The starting design is a 64-residue minibinder with two helices and a short tail, modelled against 26S proteasome non-ATPase regulatory subunit 9.

Target sequence: MSDEEARQSGGSSQAGAVTVSDVQELMRRKEEIEAQIKANYDVLESQKSIGMNEPLVDCEGYPRSDVDLYQVRTARHNIICLQNDHKAVMKQVEEALHQLHARDKEKQARDMAEAHKEAMNRKLDQSESQGPPQAFAKVNSISPGSPASIAGLQVDDEIVEFGSVNTQNFQSLHNIGSVVQHSEGKPLNVTVIRSGEKHQLRLVPTRWAGKGLLGCNIIPLQR

Starting binder: STDEMIRRKVREKRAVESTMEYVRELLRNTDDKSLKRLFRRRMKKLERRLRELEAAIKELQMDF

Folding the sequences together gives this model.
Amino acid sequence: MSDEEARQSGGSSQAGAVTVSDVQELMRRKEEIEAQIKANYDVLESQKSIGMNEPLVDCEGYPRSDVDLYQVRTARHNIICLQNDHKAVMKQVEEALHQLHARDKEKQARDMAEAHKEAMNRKLDQSESQGPPQAFAKVNSISPGSPASIAGLQVDDEIVEFGSVNTQNFQSLHNIGSVVQHSEGKPLNVTVIRSGEKHQLRLVPTRWAGKGLLGCNIIPLQR
Amino acid sequence: STDEMIRRKVREKRAVESTMEYVRELLRNTDDKSLKRLFRRRMKKLERRLRELEAAIKELQMDF
Repeated sequence: MSDEEARQSGGSSQAGAVTVSDVQELMRRKEEIEAQIKANYDVLESQKSIGMNEPLVDCEGYPRSDVDLYQVRTARHNIICLQNDHKAVMKQVEEALHQLHARDKEKQARDMAEAHKEAMNRKLDQSESQGPPQAFAKVNSISPGSPASIAGLQVDDEIVEFGSVNTQNFQSLHNIGSVVQHSEGKPLNVTVIRSGEKHQLRLVPTRWAGKGLLGCNIIPLQR
Repeated sequence: STDEMIRRKVREKRAVESTMEYVRELLRNTDDKSLKRLFRRRMKKLERRLRELEAAIKELQMDF
């Protein structure tokens, strides 16, 4: 039922999918409207360049004989209607941009949910023989040449111990920051789960060519 | 959860970046003043939203 109405309304609607091409078609429709407006103003120009609001009667109240009143009235009417169409097309362009953004937002949500599901399936397959780990944070990125990289930390490592911080006392990433700051130049014991296996690493926070003392980005995990 | 909040904000950031790319292409393909004004206004709103998302993501994770 609603599909018939969408087809009758000119083809901009297709199952809720808006494209850049749809926006470009609206832009072409705007150009057509502007050309029609110009054509009607050319008619007014041919009629002594009469404006939209000039009287069609002379000073005695008789119809003007120096212009074609039918052509002037028709052109004025067409211009008003076309100007309303122009406003509608500009509104349609803005609405199409909103719908294009909403479509991409849904696509990003679907793509990331699918990627998360695949990652969870891999973890389930690997952890089935070991029982669930209680990690409190995860490595999000590592800078090349950094102390974290040299110590063997890898992206997606799940942290279960970071110096004195563990799952039982972790409250926020500031706990890790405090340990790092107070351990400059001193080894830290860091335990991670990587591909279902525990890895014990020795990190030494130190100044290096980059930012920070380790060169990594960490996000918390929610139990 | 914090991890979910980060994932949601990253999703929105990617969508904003994708839309900004489309708007830039539309701007390059028109000389029409009224369309340019509309697209630039939309771009400004997207740039503001992008900065908000980047700041929020920074607050939810830490560099070390």

Binder helix 1 runs along target H101 to M112 and reaches target V20 and V23. Helix 2 sets L35, L38 and F39 against a hydrophobic patch formed by target M27, M90, V93 and L97. The tail occupies a separate site, where F64 lies against target I176, G177 and I218. All structures here are predicted, and every binding outcome is computed from them rather than measured. Each candidate is compared with the incumbent, the best design so far.

The first candidate carries Q61->W, replacing a tail glutamine that hydrogen-bonds to target N140 and touches N217 and I219. Predicted binding is essentially unchanged, and Q61 stays. Tryptophan meets the same residues without the hydrogen bond, so its larger surface may only offset that loss.

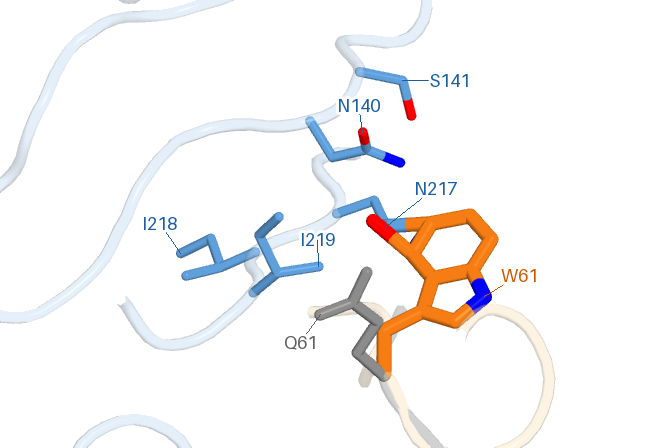
Q61->W beside target N140, N217 and I219, with the old side chain gray, the new one orange and target residues blue. Only one of the repeated predictions is pictured each time, with dashes for its possible hydrogen bonds; the text goes by what most predictions agree on, which may be fewer bonds.

Q61->T puts a smaller polar residue in place of the same glutamine. Predicted affinity rises, and T61 is carried forward. Threonine hydrogen-bonds to target N217, while binder D3 gains a bond to the backbone of target L173. Some other contacts lapse, suggesting a favorable resettling of both chain ends.

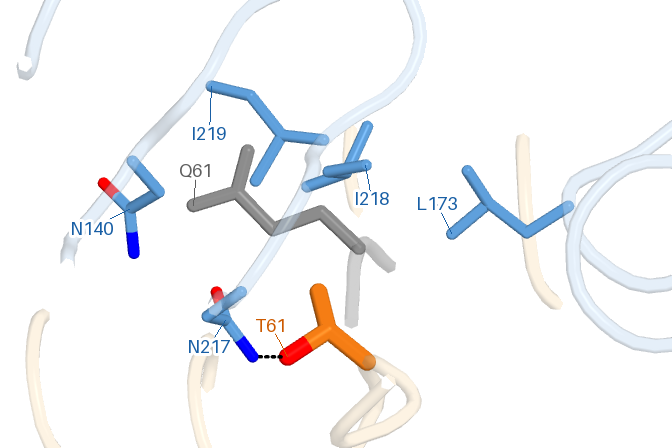
Q61->T near target N140, L173 and N217.

In helix 1, Y22->H replaces a tyrosine that touches target V20, L100 and D104 and hydrogen-bonds to R103. The predicted effect is strongly positive, making this the incumbent. Histidine keeps the hydrophobic contacts and bonds to target D104, as binder T19 now also does. The smaller ring may let the helix sit better against that aspartate.

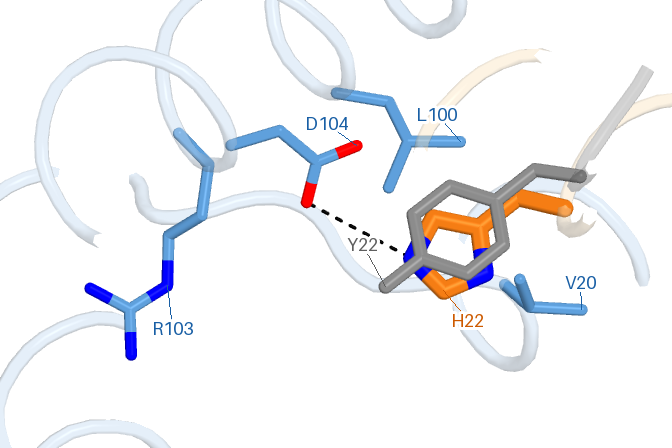
Y22->H among target V20, L100, R103 and D104.

N29->S alters a residue that only grazes target Q24 and M27. Predicted affinity holds level, and the incumbent stands. Serine is equally peripheral, which probably explains the indifference.

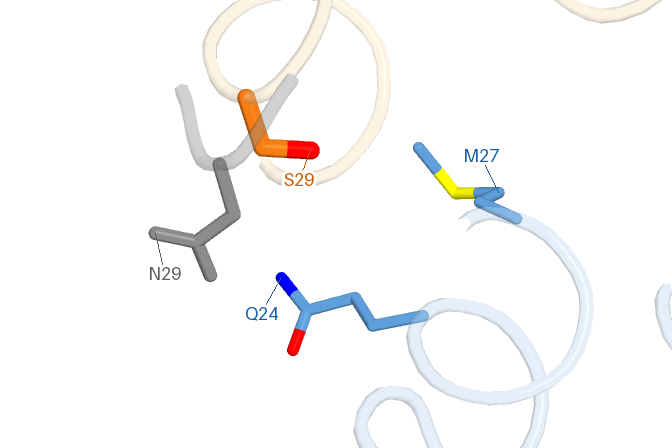
N29->S near target Q24 and M27.

E25->S shortens a glutamate resting against target V20. The predicted effect is neutral, so E25 remains. Serine makes no lasting contact, implying that the original one contributes little.

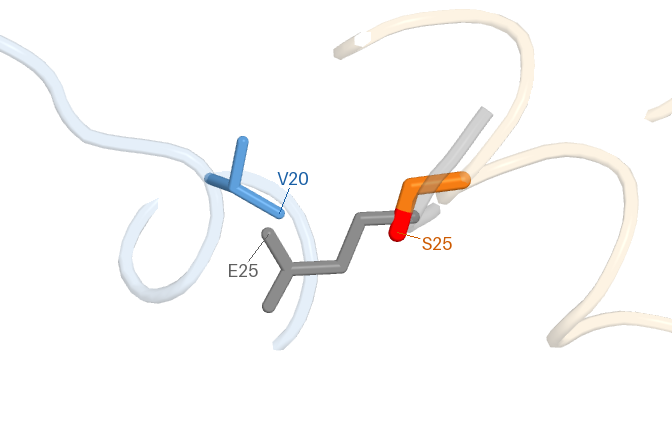
E25->S beside target V20.

In the connecting loop, D32->E lengthens an aspartate that forms a salt bridge with target K30 and lies near E34. Predicted affinity falls sharply. Glutamate keeps both the bridge and the like-charged neighbor, and only binder E25 loses its contact with target V20. These contacts do not explain so large a penalty.

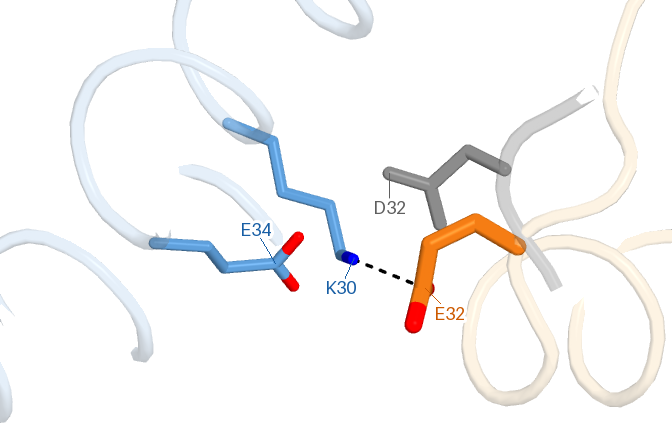
D32->E with target K30 and E34.

The next candidate combines F39->G and R42->L. The phenylalanine spans target V23, M27, V93 and L97, and the arginine also leans on L97. Together the substitutions are expected to reduce affinity greatly. Leucine still reaches target L97, but glycine leaves the patch uncovered. Loss of the ring is the likelier cause, although neither change is tested alone.

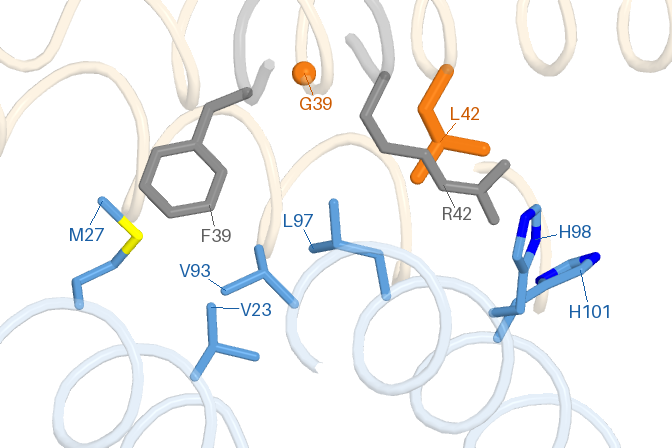
F39->G and R42->L facing target V23, M27, V93 and L97.

R7->I is paired with M62->P. The arginine lies against target P220 and Q222, while the methionine only skims target L173, H174 and the nearby strand. Predicted binding is improved, and both enter the incumbent. Isoleucine adds target M112, and proline rests on target L173, which binder F64 now touches too. Better nonpolar contact or a stiffer tail could be responsible, but their shares cannot be separated.

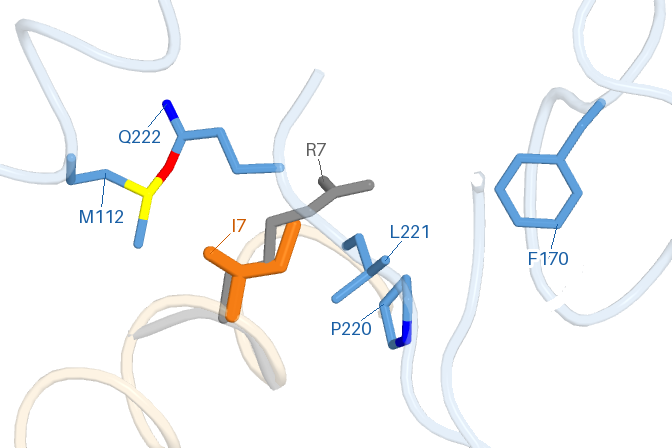
R7->I near target M112, P220 and Q222.

L26->M exchanges a leucine seated against target V20 and V23. The predicted effect is strongly negative. Methionine finds no stable contact, and binder V16, E25 and L38 also lose contacts. Hydrophobicity alone appears insufficient here, perhaps because leucine's shape helps position the helices.

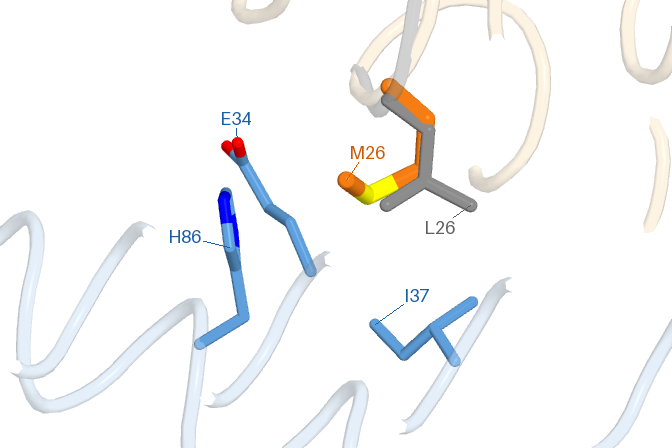
L26->M, with the old binder overlaid on the new pose, near target E34, I37 and H86.

On helix 2, L38->I changes a residue touching target V93 and E94. Predicted binding is about the same, and leucine is retained. Isoleucine keeps only target E94, but binder L35 picks up V93, which may compensate.

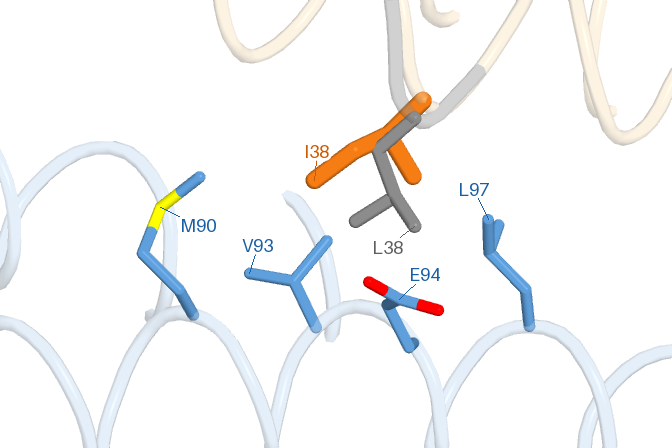
L38->I beside target M90, V93, E94 and L97.

H22->Y restores tyrosine where histidine contacts target V20 and L100. Predicted affinity falls steeply. Tyrosine keeps those contacts, but the backbone bond from binder T19 to target D104 disappears, along with contacts made by binder E25 and F39. Histidine's own bond to D104 is already absent in the incumbent, so its advantage more likely lies in how it seats its neighbors.

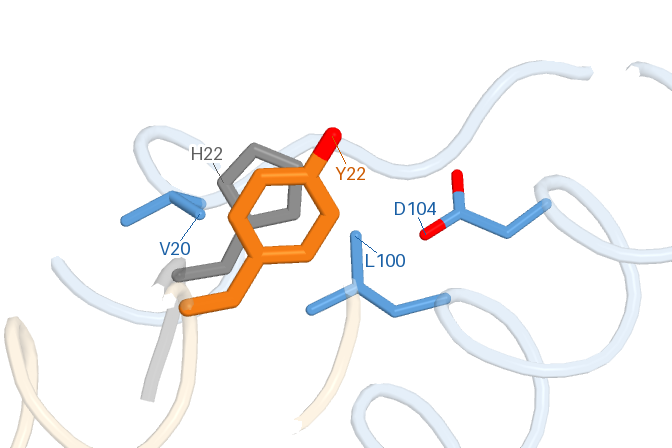
H22->Y with target V20, L100 and D104.

D3->S trims an aspartate that touches target S172 and P220 and bonds to the backbone of L173. Predicted affinity shows no clear change, and D3 stays. Serine merely brushes the target, suggesting that this hydrogen bond is dispensable.

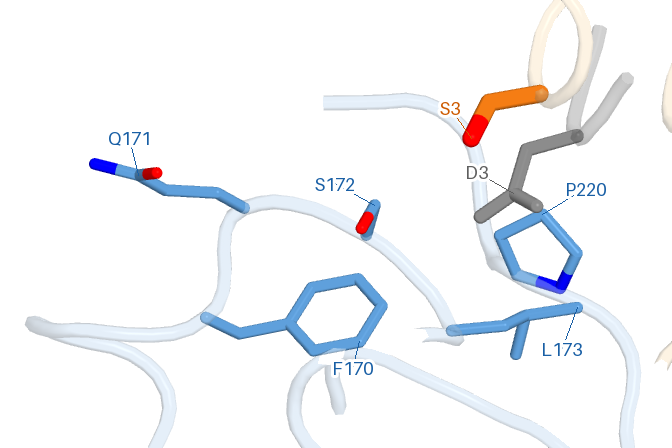
D3->S near target S172, L173 and P220.

L26->Y and S34->I together replace the leucine on target V20 and V23 and a serine hydrogen-bonded to target K30. Predicted binding is greatly reduced. Neither new side chain holds a contact, and binder R11, A15 and V16 each lose one. Helix 1 may be displaced, although the pair does not show which substitution is responsible.

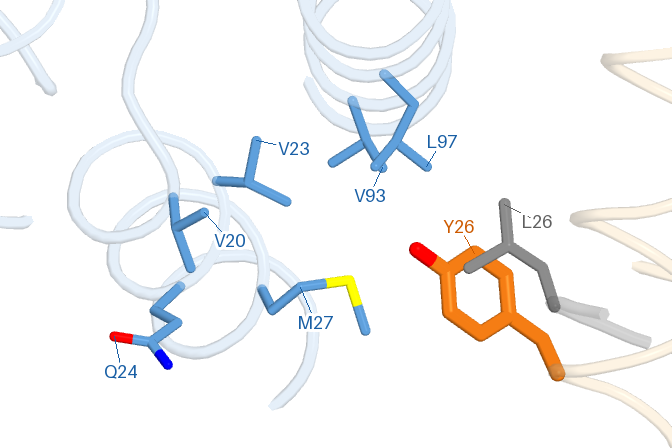
L26->Y with target V20, V23, M27 and L97.

A15->V enlarges an alanine tucked against target D104, K105 and Q108. This is expected to reduce affinity. Valine has the same neighbors, but binder V16 loses target H101, so the extra bulk plausibly pushes the helices apart.

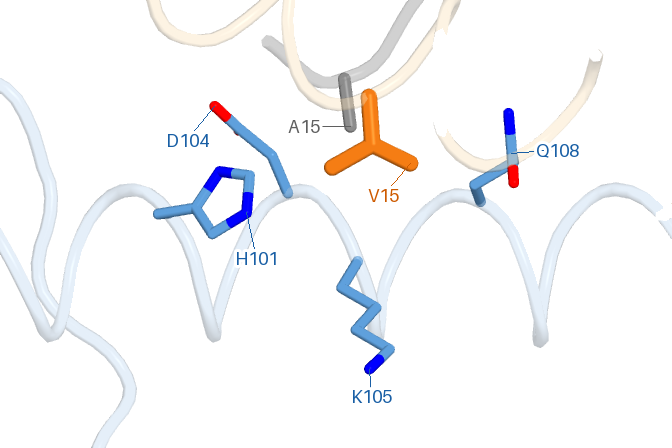
A15->V among target H101, D104, K105 and Q108.

F64->Y adds a hydroxyl to the ring lying against target L173, I176, G177, C216 and I218. The predicted effect is negligible, leaving F64 in place. Tyrosine preserves the backbone bonds to target L214 and G215 and trades its packing with L173 and C216 for a bond to the L173 backbone, apparently an even exchange.

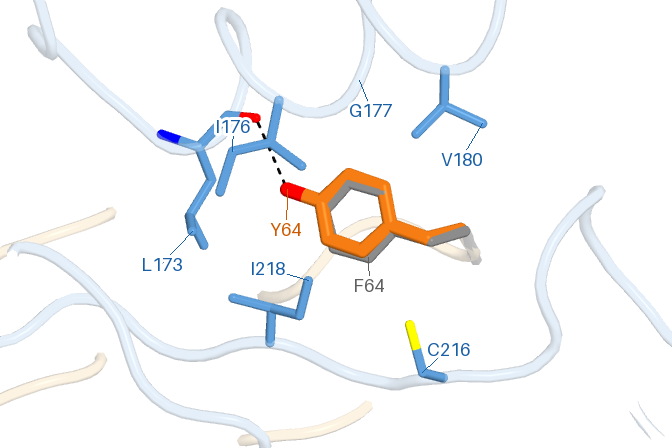
F64->Y beside target L173, I176, G177 and I218.

E25->H and L26->I alter adjacent residues that both touch target V20, with the leucine also reaching V23. Predicted affinity falls by a wide margin. Histidine makes no persistent contact, isoleucine only grazes target L97, and contacts loosen along helix 1. Since position 25 tolerates serine and position 26 does not tolerate methionine, suspicion falls on the isoleucine, though it is not isolated.

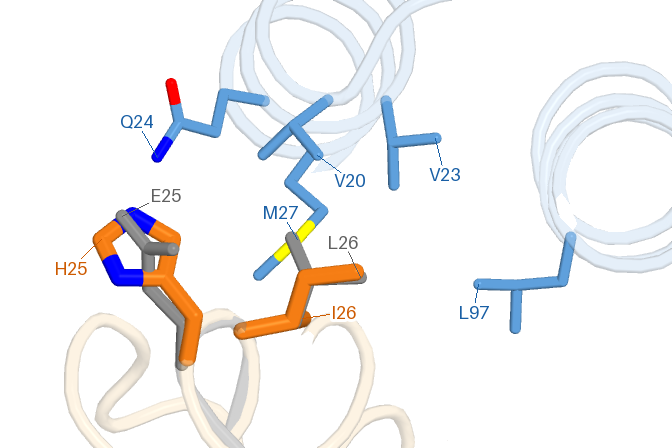
E25->H and L26->I near target V20, V23 and L97.

Another candidate joins I7->Y with L35->V. The isoleucine contacts target M112, P220 and Q222, and the leucine contacts target M27, K30 and M90. The predicted effect is negative. Tyrosine gives up target M112 while bonding to the backbone of L221, and the shorter valine no longer reaches target M90. Either lost methionine contact could matter.

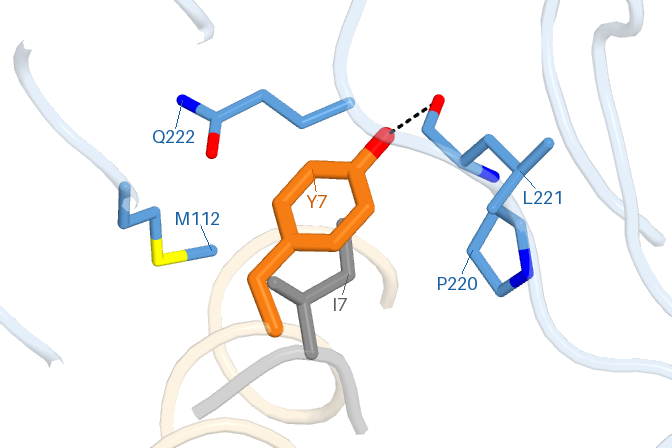
I7->Y with target M112, P220, L221 and Q222.

L35->Q puts an amide in place of the same leucine between target M27, K30 and M90. Predicted binding is sharply reduced. Glutamine hydrogen-bonds to target E31 and the M27 backbone but leaves M90, and binder F39 loses target V93. The new polar bonds probably cannot repay the disturbed hydrophobic packing.

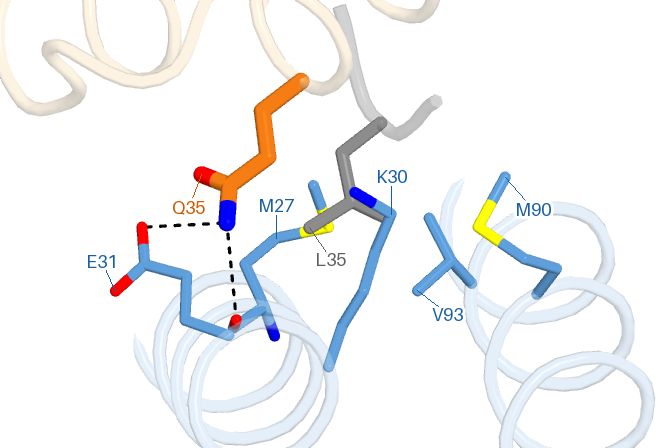
L35->Q among target M27, K30, E31, M90 and V93.

The best design of the series carries R7->I, Y22->H, Q61->T and M62->P, and its predicted binding is greatly improved over the start, with a confidently modelled interface.

Final binder: STDEMIIRKVREKRAVESTMEHVRELLRNTDDKSLKRLFRRRMKKLERRLRELEAAIKELTPDF

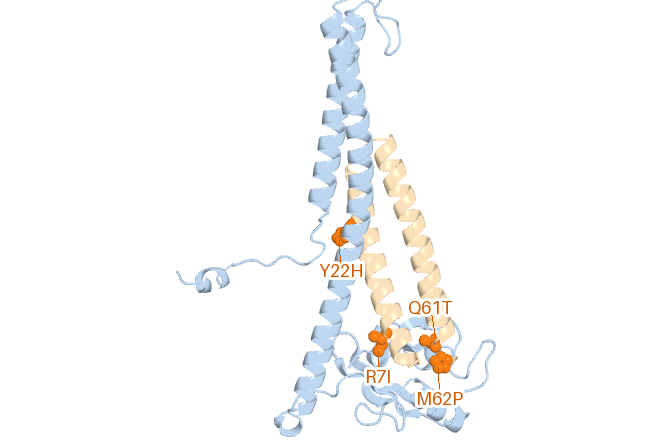
The final complex, with the target pale blue, the binder pale orange and side chains that differ from the start as orange spheres.

The predictions favor a binder that covers the target's helical face with closely fitted hydrophobic side chains: leucine at binder position 26 against target V20 and V23, leucine at 35 against M27 and M90, and probably phenylalanine at 39 across V93 and L97. Near target D104, they prefer a small alanine at 15 and histidine over tyrosine at 22, with binder S18 and T19 supplying hydrogen bonds. Beside target K30, aspartate at 32 is strongly preferred to glutamate.

At the tail site, the predictions favor threonine at 61 against target N217 and, as a pair, isoleucine at 7 and proline at 62. Either phenylalanine or tyrosine serves at 64, and binder positions 3, 25, 29 and 38 tolerate the single substitutions tried. The changes to avoid are added bulk at 15, tyrosine at 22, replacement of the leucine at 26, a longer acid at 32, a polar amide at 35 and, most likely, removal of the ring at 39.